# Shaping a nanobody against a response regulatory domain

The target is a response regulatory domain-containing protein from Notoacmeibacter, possibly just one domain of it.

Target sequence: MNRCLVIDDAPVVRKVASRILSSEGMEVEVADSGSAALSIFSDMRPDIILLDDWLPDMRSVDFLQSLQSMTAGAMPMVFLMVVEVDPVPIMRAKRAGAEGWILKPFDRPLLMSAIEKNVEKAMRRRRRNAEKEEAAA

Starting nanobody, numbered sequentially along the chain: QVQLVESGGGLVQPGRSLRLSCAASGYIPSLFYAAWYRQAPGKQRELVASISLFGKLDYADSVKGRFTISRDNGKNTVYLQMNSLKPEDTAVYYCNVHYGLYWGQGTQVTVSS

Every structure and binding outcome here is a prediction from modelling, and none has been measured.

## CDR3 beside the target's Met123

Problem. Does binding survive intact with leucine in place of Tyr99, in the binder's CDR3?

Solution. No, predicted binding weakens greatly. Tyr99 lies against the target's Glu120, Met123 and Arg124, whereas the leucine candidate has no reliable placement on the target. A broad ring with a polar tip probably suits these long helical side chains better than a smaller, branched hydrocarbon. The starting nanobody remains the working design.

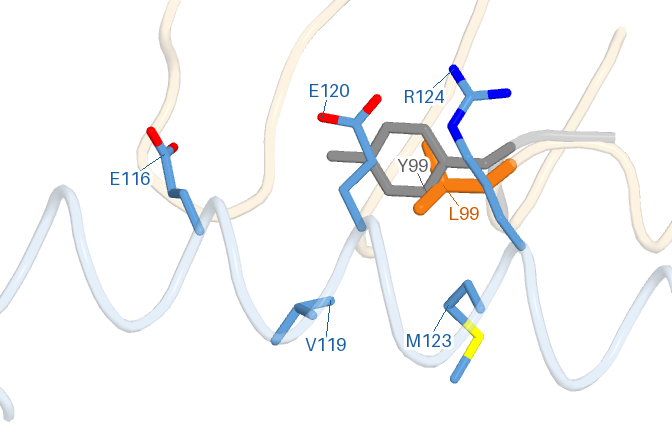
Leucine (new, orange) in place of Tyr99 (old, gray), laid onto the earlier pose near target residues (blue) including Glu120, Met123 and Arg124. The close-ups each come from a single predicted structure, whose polar contacts are dashed; only those that persist from model to model count as bonds in the text.

## CDR2 and its neighbouring loops

Problem. Is binding lost with aspartate in place of Ser52, in CDR2?

Solution. Yes, predicted binding declines sharply. Ser52 hydrogen-bonds to the target's Glu116, and with aspartate the modelled complex becomes uncertain. The likely reason is that a hydroxyl donor gives way to a negative charge facing another negative charge. Serine stays.

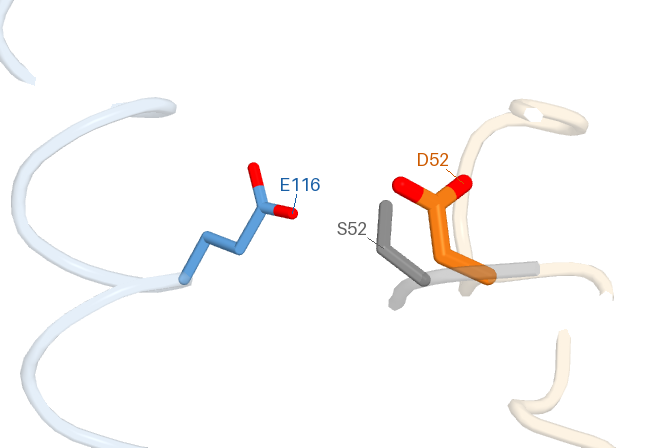
Aspartate in place of Ser52, with the target's Glu116.

Problem. Would valine in place of Leu53 in CDR2, with glutamine in place of Gly100 in CDR3, hurt the binder's grip?

Solution. Yes, the predicted grip is far weaker. Leu53 only grazes the target's Asn2, Ile48, Ile115, Glu116 and Val119, and Gly100 just reaches its Arg127, yet the candidate finds no dependable pose. Such light contacts do not explain the loss, and neither substitution can be blamed alone. Both are dropped.

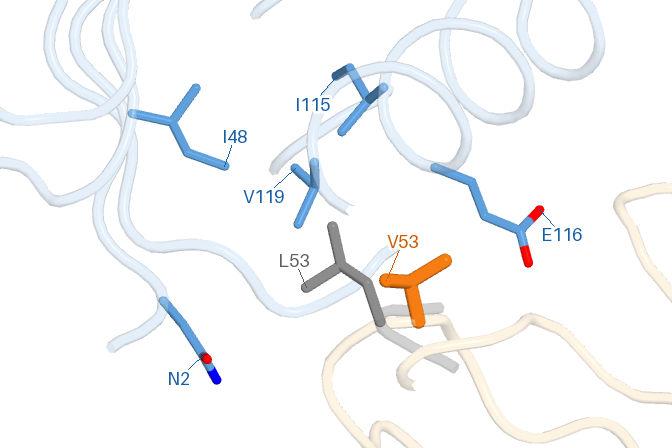
Valine in place of Leu53, with the target's Asn2, Ile48, Ile115, Glu116 and Val119.

Problem. Does binding survive glycine in place of Ser30 in CDR1, together with threonine in place of Ser52 in CDR2?

Solution. Yes, and it is predicted to improve. Gly30 gives up serine's hydrogen bond to the target's Asn2 and only brushes Asn2 and Asp47. The backbone of the binder's Leu31 now bonds to Asn2 instead, and its Phe32 gains contact with the target's Ile48. Thr52 keeps the hydrogen bond to the target's Glu116.

Glycine may let CDR1 settle differently, or threonine's branch may steady the hydroxyl, but this candidate cannot separate the two. Both substitutions enter the working design.

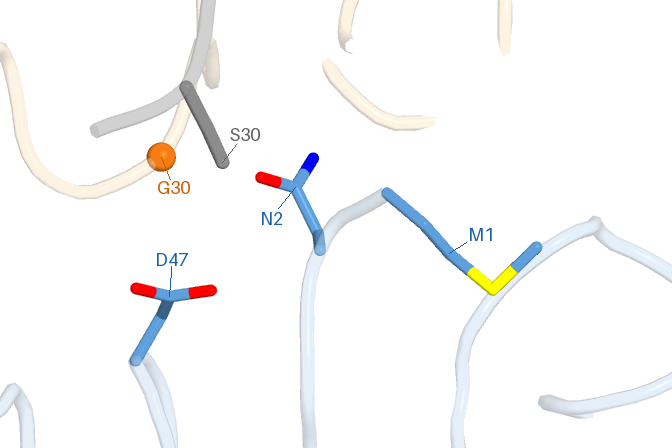
Glycine in place of Ser30, with the target's Met1, Asn2 and Asp47.

Problem. Is binding lost with threonine in place of Asp58, in CDR2?

Solution. No, predicted binding is about the same. Neither residue makes lasting contact with the target, which is probably why removing the charge matters little. The working design keeps Asp58.

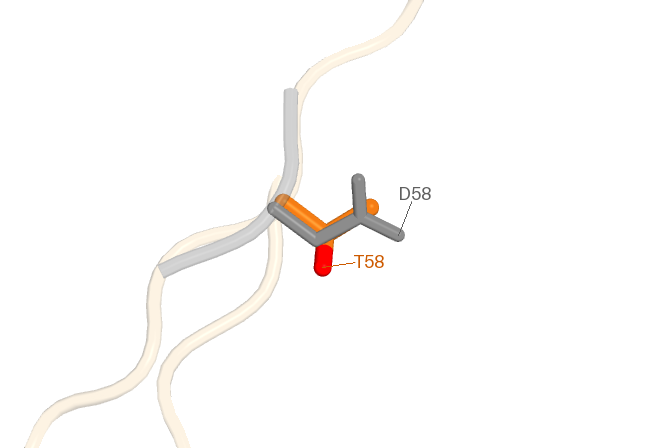
Threonine in place of Asp58, with no target residue near enough to draw.

Problem. Would leucine in place of Thr52, in CDR2, hurt the binder's grip?

Solution. Yes, it is expected to weaken binding. Threonine hydrogen-bonds to the target's Glu116, while leucine has no side-chain donor and hardly meets it. Taken with the serine and aspartate results, this suggests that the position needs a small hydroxyl-bearing residue. Thr52 stays.

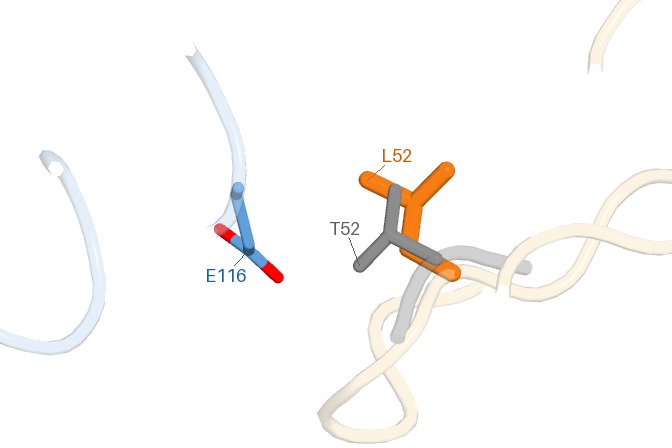
Leucine in place of Thr52, with the target's Glu116.

Problem. Does binding survive intact with phenylalanine in place of Leu53, in CDR2?

Solution. No, computed binding weakens. In the working design, Leu53 rests on the target's Asn2. Phenylalanine also reaches the target's Met26, Ile48, Ile115 and Glu116, but the binder's Leu31 loses its backbone hydrogen bond to Asn2. The larger ring may disturb the neighbouring loop at a cost that the added packing cannot repay. Leucine is retained.

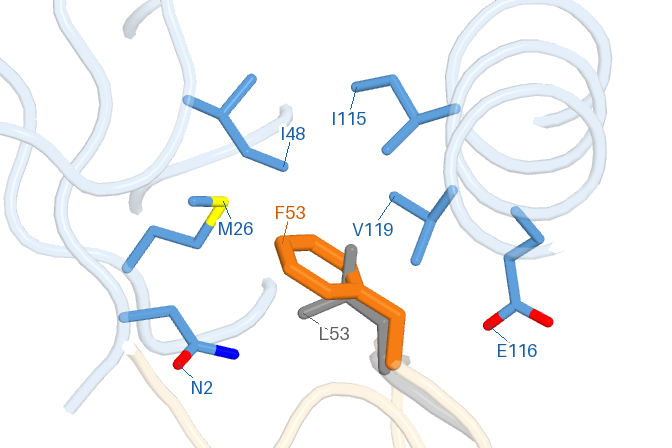
Phenylalanine in place of Leu53, with the target's Asn2, Met26, Ile48, Ile115, Glu116 and Val119.

## Side chains of CDR1 and CDR3

Problem. Is binding lost with arginine in place of Leu31 and isoleucine in place of Phe32, both in CDR1?

Solution. Yes, predicted binding falls steeply. Leu31 bonds through its backbone to the target's Asn2, and Phe32 nestles among the target's Asn2, Asp47, Ile48, Met77 and Val119. The candidate cannot be placed with confidence. Isoleucine may fill this partly hydrophobic site poorly, or arginine may unsettle the loop, and the effects cannot be told apart. Neither is kept.

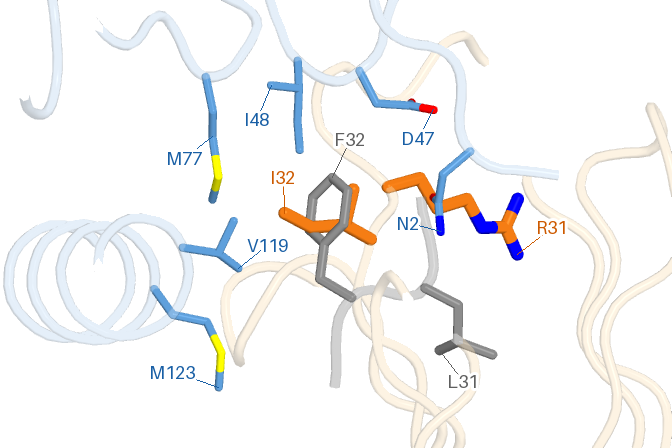
Arginine in place of Leu31 and isoleucine in place of Phe32, near the target's Asn2, Asp47, Ile48, Met77 and Val119.

Problem. Would glycine in place of His98, in CDR3, hurt the binder's grip?

Solution. No, binding is expected to hold roughly steady. His98 leans on the target's Met123, which glycine scarcely reaches. The binder's Phe32 now meets that methionine, perhaps making up for the missing side chain. With no clear gain, the working design keeps His98.

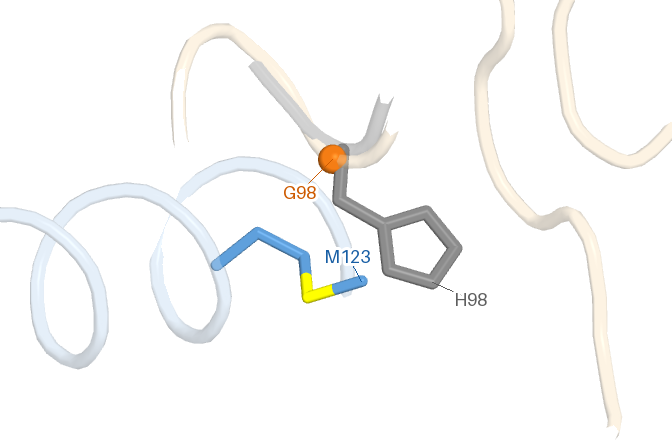
Glycine in place of His98, with the target's Met123.

Problem. Does binding survive intact with glutamate in place of Leu101, in CDR3?

Solution. No, it weakens in the prediction. Both side chains lie against the target's Arg127, but no salt bridge appears with glutamate. The binder's Phe32 gains contact with the target's Met123 without rescuing the result. This arginine may serve better as a packing surface than as a charge partner, so glutamate could shed water for little return. Leu101 stays.

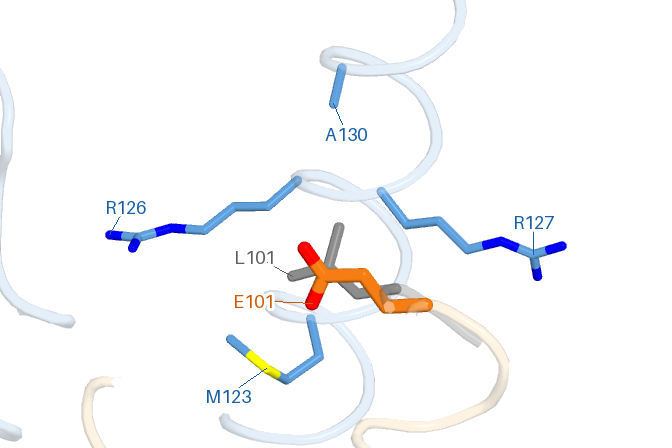
Glutamate in place of Leu101, with the target's Met123, Arg126, Arg127 and Ala130.

## CDR2 and CDR3 along the target's helices

Problem. Is binding lost with glutamine in place of Phe54 in CDR2 and asparagine in place of Tyr99 in CDR3?

Solution. Yes, modelled binding declines greatly. Phe54 sits among the target's Leu21, Glu24, Met26, Met112, Ile115 and Glu116, with a backbone hydrogen bond to Glu116. Tyr99 covers the target's Glu120, Met123 and Arg124. With both rings replaced, no trustworthy complex emerges. Polar amides probably cannot supply the same broad packing, though each substitution's share is unknown. Both are discarded.

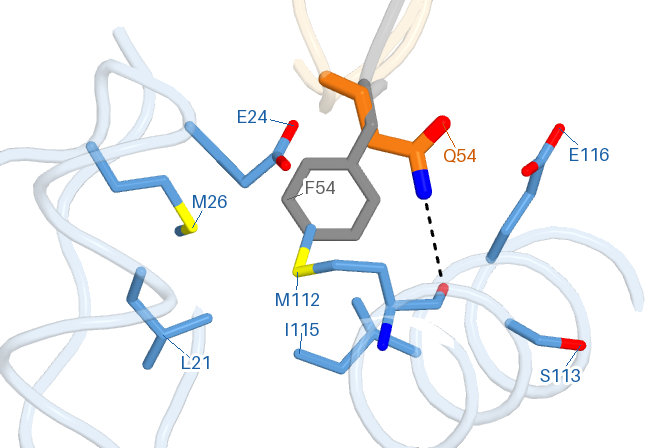
Glutamine in place of Phe54, near the target's Leu21, Glu24, Met26, Met112, Ile115 and Glu116.

Problem. Would histidine in place of Phe54, with lysine in place of Tyr99, hurt the binder's grip?

Solution. Yes, predicted binding is much weaker. The original rings fit against the target's helices, while this candidate's position is unresolved. Histidine may be too polar for the largely hydrophobic site around Phe54. Lysine could in principle pair with the target's Glu120, but it lacks a flat face and would also neighbour the target's Arg124. Either substitution could be responsible, and the working design is unchanged.

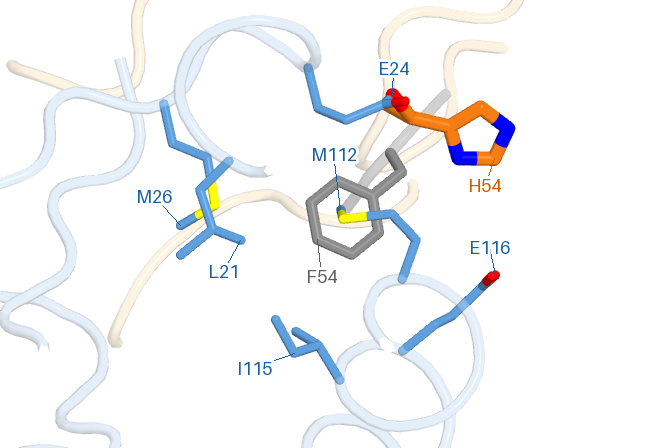
Histidine in place of Phe54, with the target's Leu21, Glu24, Met26, Met112, Ile115 and Glu116.

## Around the target's Asp47, Met123 and Arg127

Problem. Does binding survive tyrosine in place of Gly30 in CDR1, together with phenylalanine in place of His98 in CDR3?

Solution. No, it is predicted to weaken severely. Tyr30 presses on the target's Asp47, which glycine only skims, and Phe98 meets the target's Met123 as histidine does. The backbone hydrogen bond from the binder's Leu31 to the target's Asn2 disappears. Bulk at position 30 may displace CDR1, although Phe98 could also contribute. Neither is adopted.

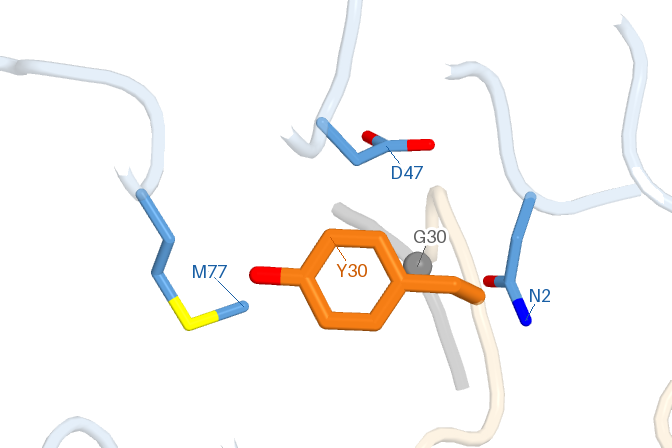
Tyrosine in place of Gly30, with the target's Asn2, Asp47 and Met77.

Problem. Is binding lost with asparagine in place of His98, in CDR3?

Solution. No, predicted binding improves. Asparagine preserves the contact with the target's Met123, and the binder's Phe32 now reaches Met123 too. A compact residue may leave room for that ring while still touching the methionine itself. Phe32 gains the same contact in the Gly98 and Glu101 candidates without improvement, so that contact alone is no explanation. Asn98 joins the working design.

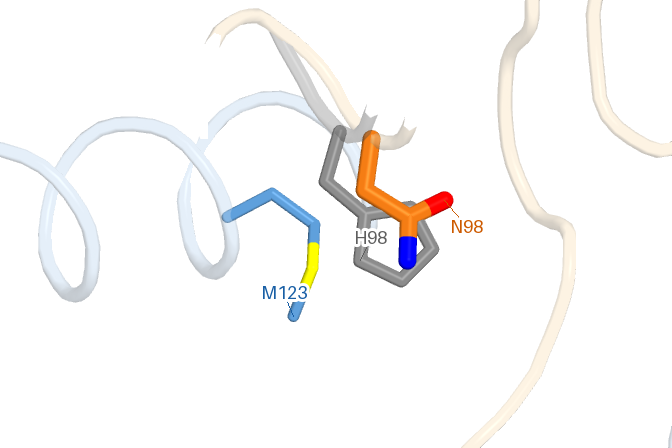
Asparagine in place of His98, with the target's Met123.

Problem. Would tyrosine in place of Leu101, in CDR3, hurt the binder's grip?

Solution. No, it is expected to strengthen it. Leucine rests only on the target's Arg127, whereas tyrosine spreads across Met123, Arg126 and Arg127. Aromatic rings pack well against methionine and against the flat, positive end of arginine, which plausibly accounts for the gain. Tyr101 is carried forward.

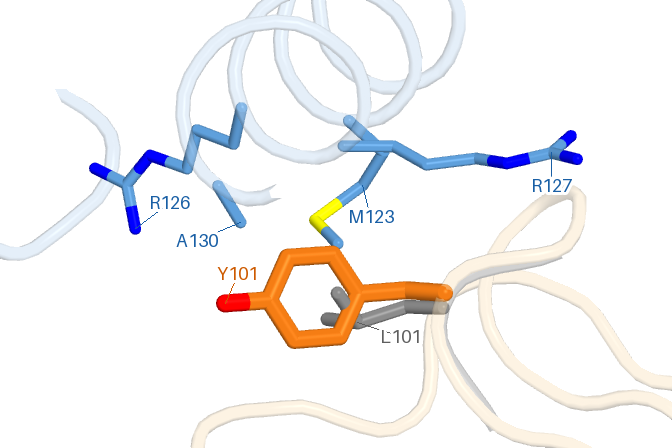
Tyrosine in place of Leu101, with the target's Met123, Arg126, Arg127 and Ala130.

Problem. Does binding survive intact with serine back in place of Gly30, in CDR1?

Solution. Yes, predicted binding is essentially intact. Glycine only brushes the target's Asn2 and Asp47, while serine lies against Asp47 and hydrogen-bonds to it. The binder's Tyr99 also gains a backbone hydrogen bond to the target's Arg127. These bonds bring no clear benefit, perhaps because they replace bonds to water.

The tie hints that Thr52 mattered more than Gly30 in their joint gain, though the surrounding sequence has since changed. Gly30 stays.

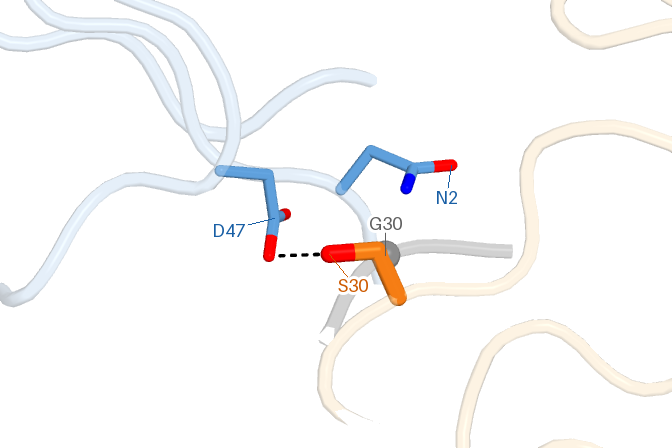
Serine in place of Gly30, with the target's Asn2 and Asp47.

Problem. Is binding lost with arginine in place of Phe32, in CDR1?

Solution. Yes, computed binding drops drastically. Phe32 now fits among the target's Asp47, Ile48, Met77, Val119 and Met123, and the arginine candidate has no convincing bound arrangement. Despite the nearby aspartate, the site is mostly hydrophobic and probably accommodates a charged group poorly. Phe32 is retained.

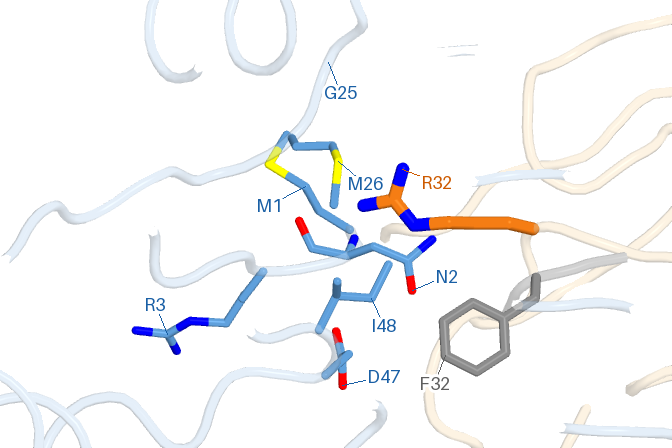
Arginine in place of Phe32, laid onto the earlier pose near the target's Asn2, Met26, Asp47 and Ile48.

Problem. Would glycine in place of both Asn98 and Tyr101, in CDR3, hurt the binder's grip?

Solution. Yes, it is predicted to weaken binding greatly. Packing against the target's Met123, Arg126 and Arg127 dwindles to faint touches, of Gly98 on Met123 and Gly101 on Arg127. Farther away, the binder's Leu31 and Phe54 lose their backbone hydrogen bonds to the target's Asn2 and Glu116, respectively. Lost packing and a floppier CDR3 may shift the whole binder. Each substitution removes a residue that brought a gain, so both may contribute, and neither is kept.

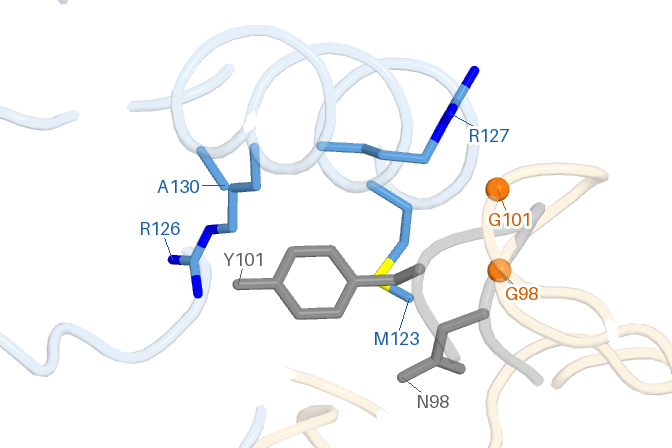
Glycine in place of Asn98 and Tyr101, with the target's Met123, Arg126, Arg127 and Ala130.

## The whole interface

The best design has glycine in place of Ser30, threonine in place of Ser52, asparagine in place of His98 and tyrosine in place of Leu101. It is predicted to bind far better than the starting nanobody, with a confidently modelled interface.

Final nanobody: QVQLVESGGGLVQPGRSLRLSCAASGYIPGLFYAAWYRQAPGKQRELVASITLFGKLDYADSVKGRFTISRDNGKNTVYLQMNSLKPEDTAVYYCNVNYGYYWGQGTQVTVSS

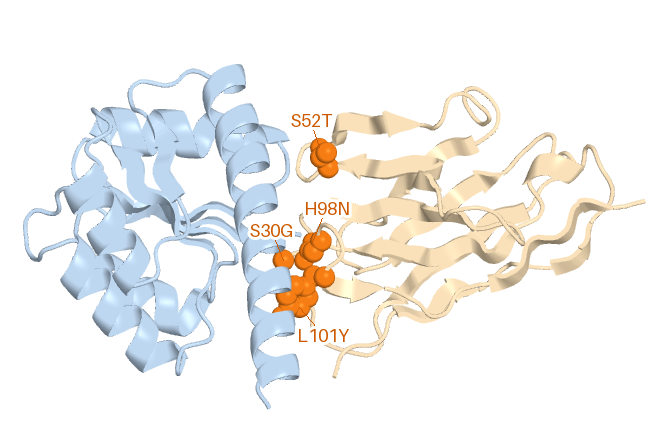
The final complex, with the target pale blue, the binder pale orange and the side chains that differ from the start as orange spheres.

The predictions favor a binder with aromatic side chains in all three loops. Phe32 fills the target's patch around Ile48, Met77, Val119 and Met123, and Phe54 occupies the one around Leu21, Met26, Met112 and Ile115. Tyr99 and Tyr101 cover the target's helix from Glu120 to Arg127. Single substitutions support the rings at 32, 99 and 101, while the case for Phe54 rests on its contacts and on paired substitutions.

Between these rings, the predictions favor modest side chains: a small hydroxyl at 52 for the target's Glu116, leucine at 53, asparagine at 98 beside the target's Met123, and glycine or serine at 30. They also favor keeping the backbone of the binder's Leu31 bonded to the target's Asn2.

They disfavor extra bulk at 53 and possibly at 30, an acid or a pure hydrocarbon at 52, and stripping 98 and 101 to glycine together. Trading packing for charge at 32 or 101 also lowers predicted binding, even though the target offers an opposite charge nearby.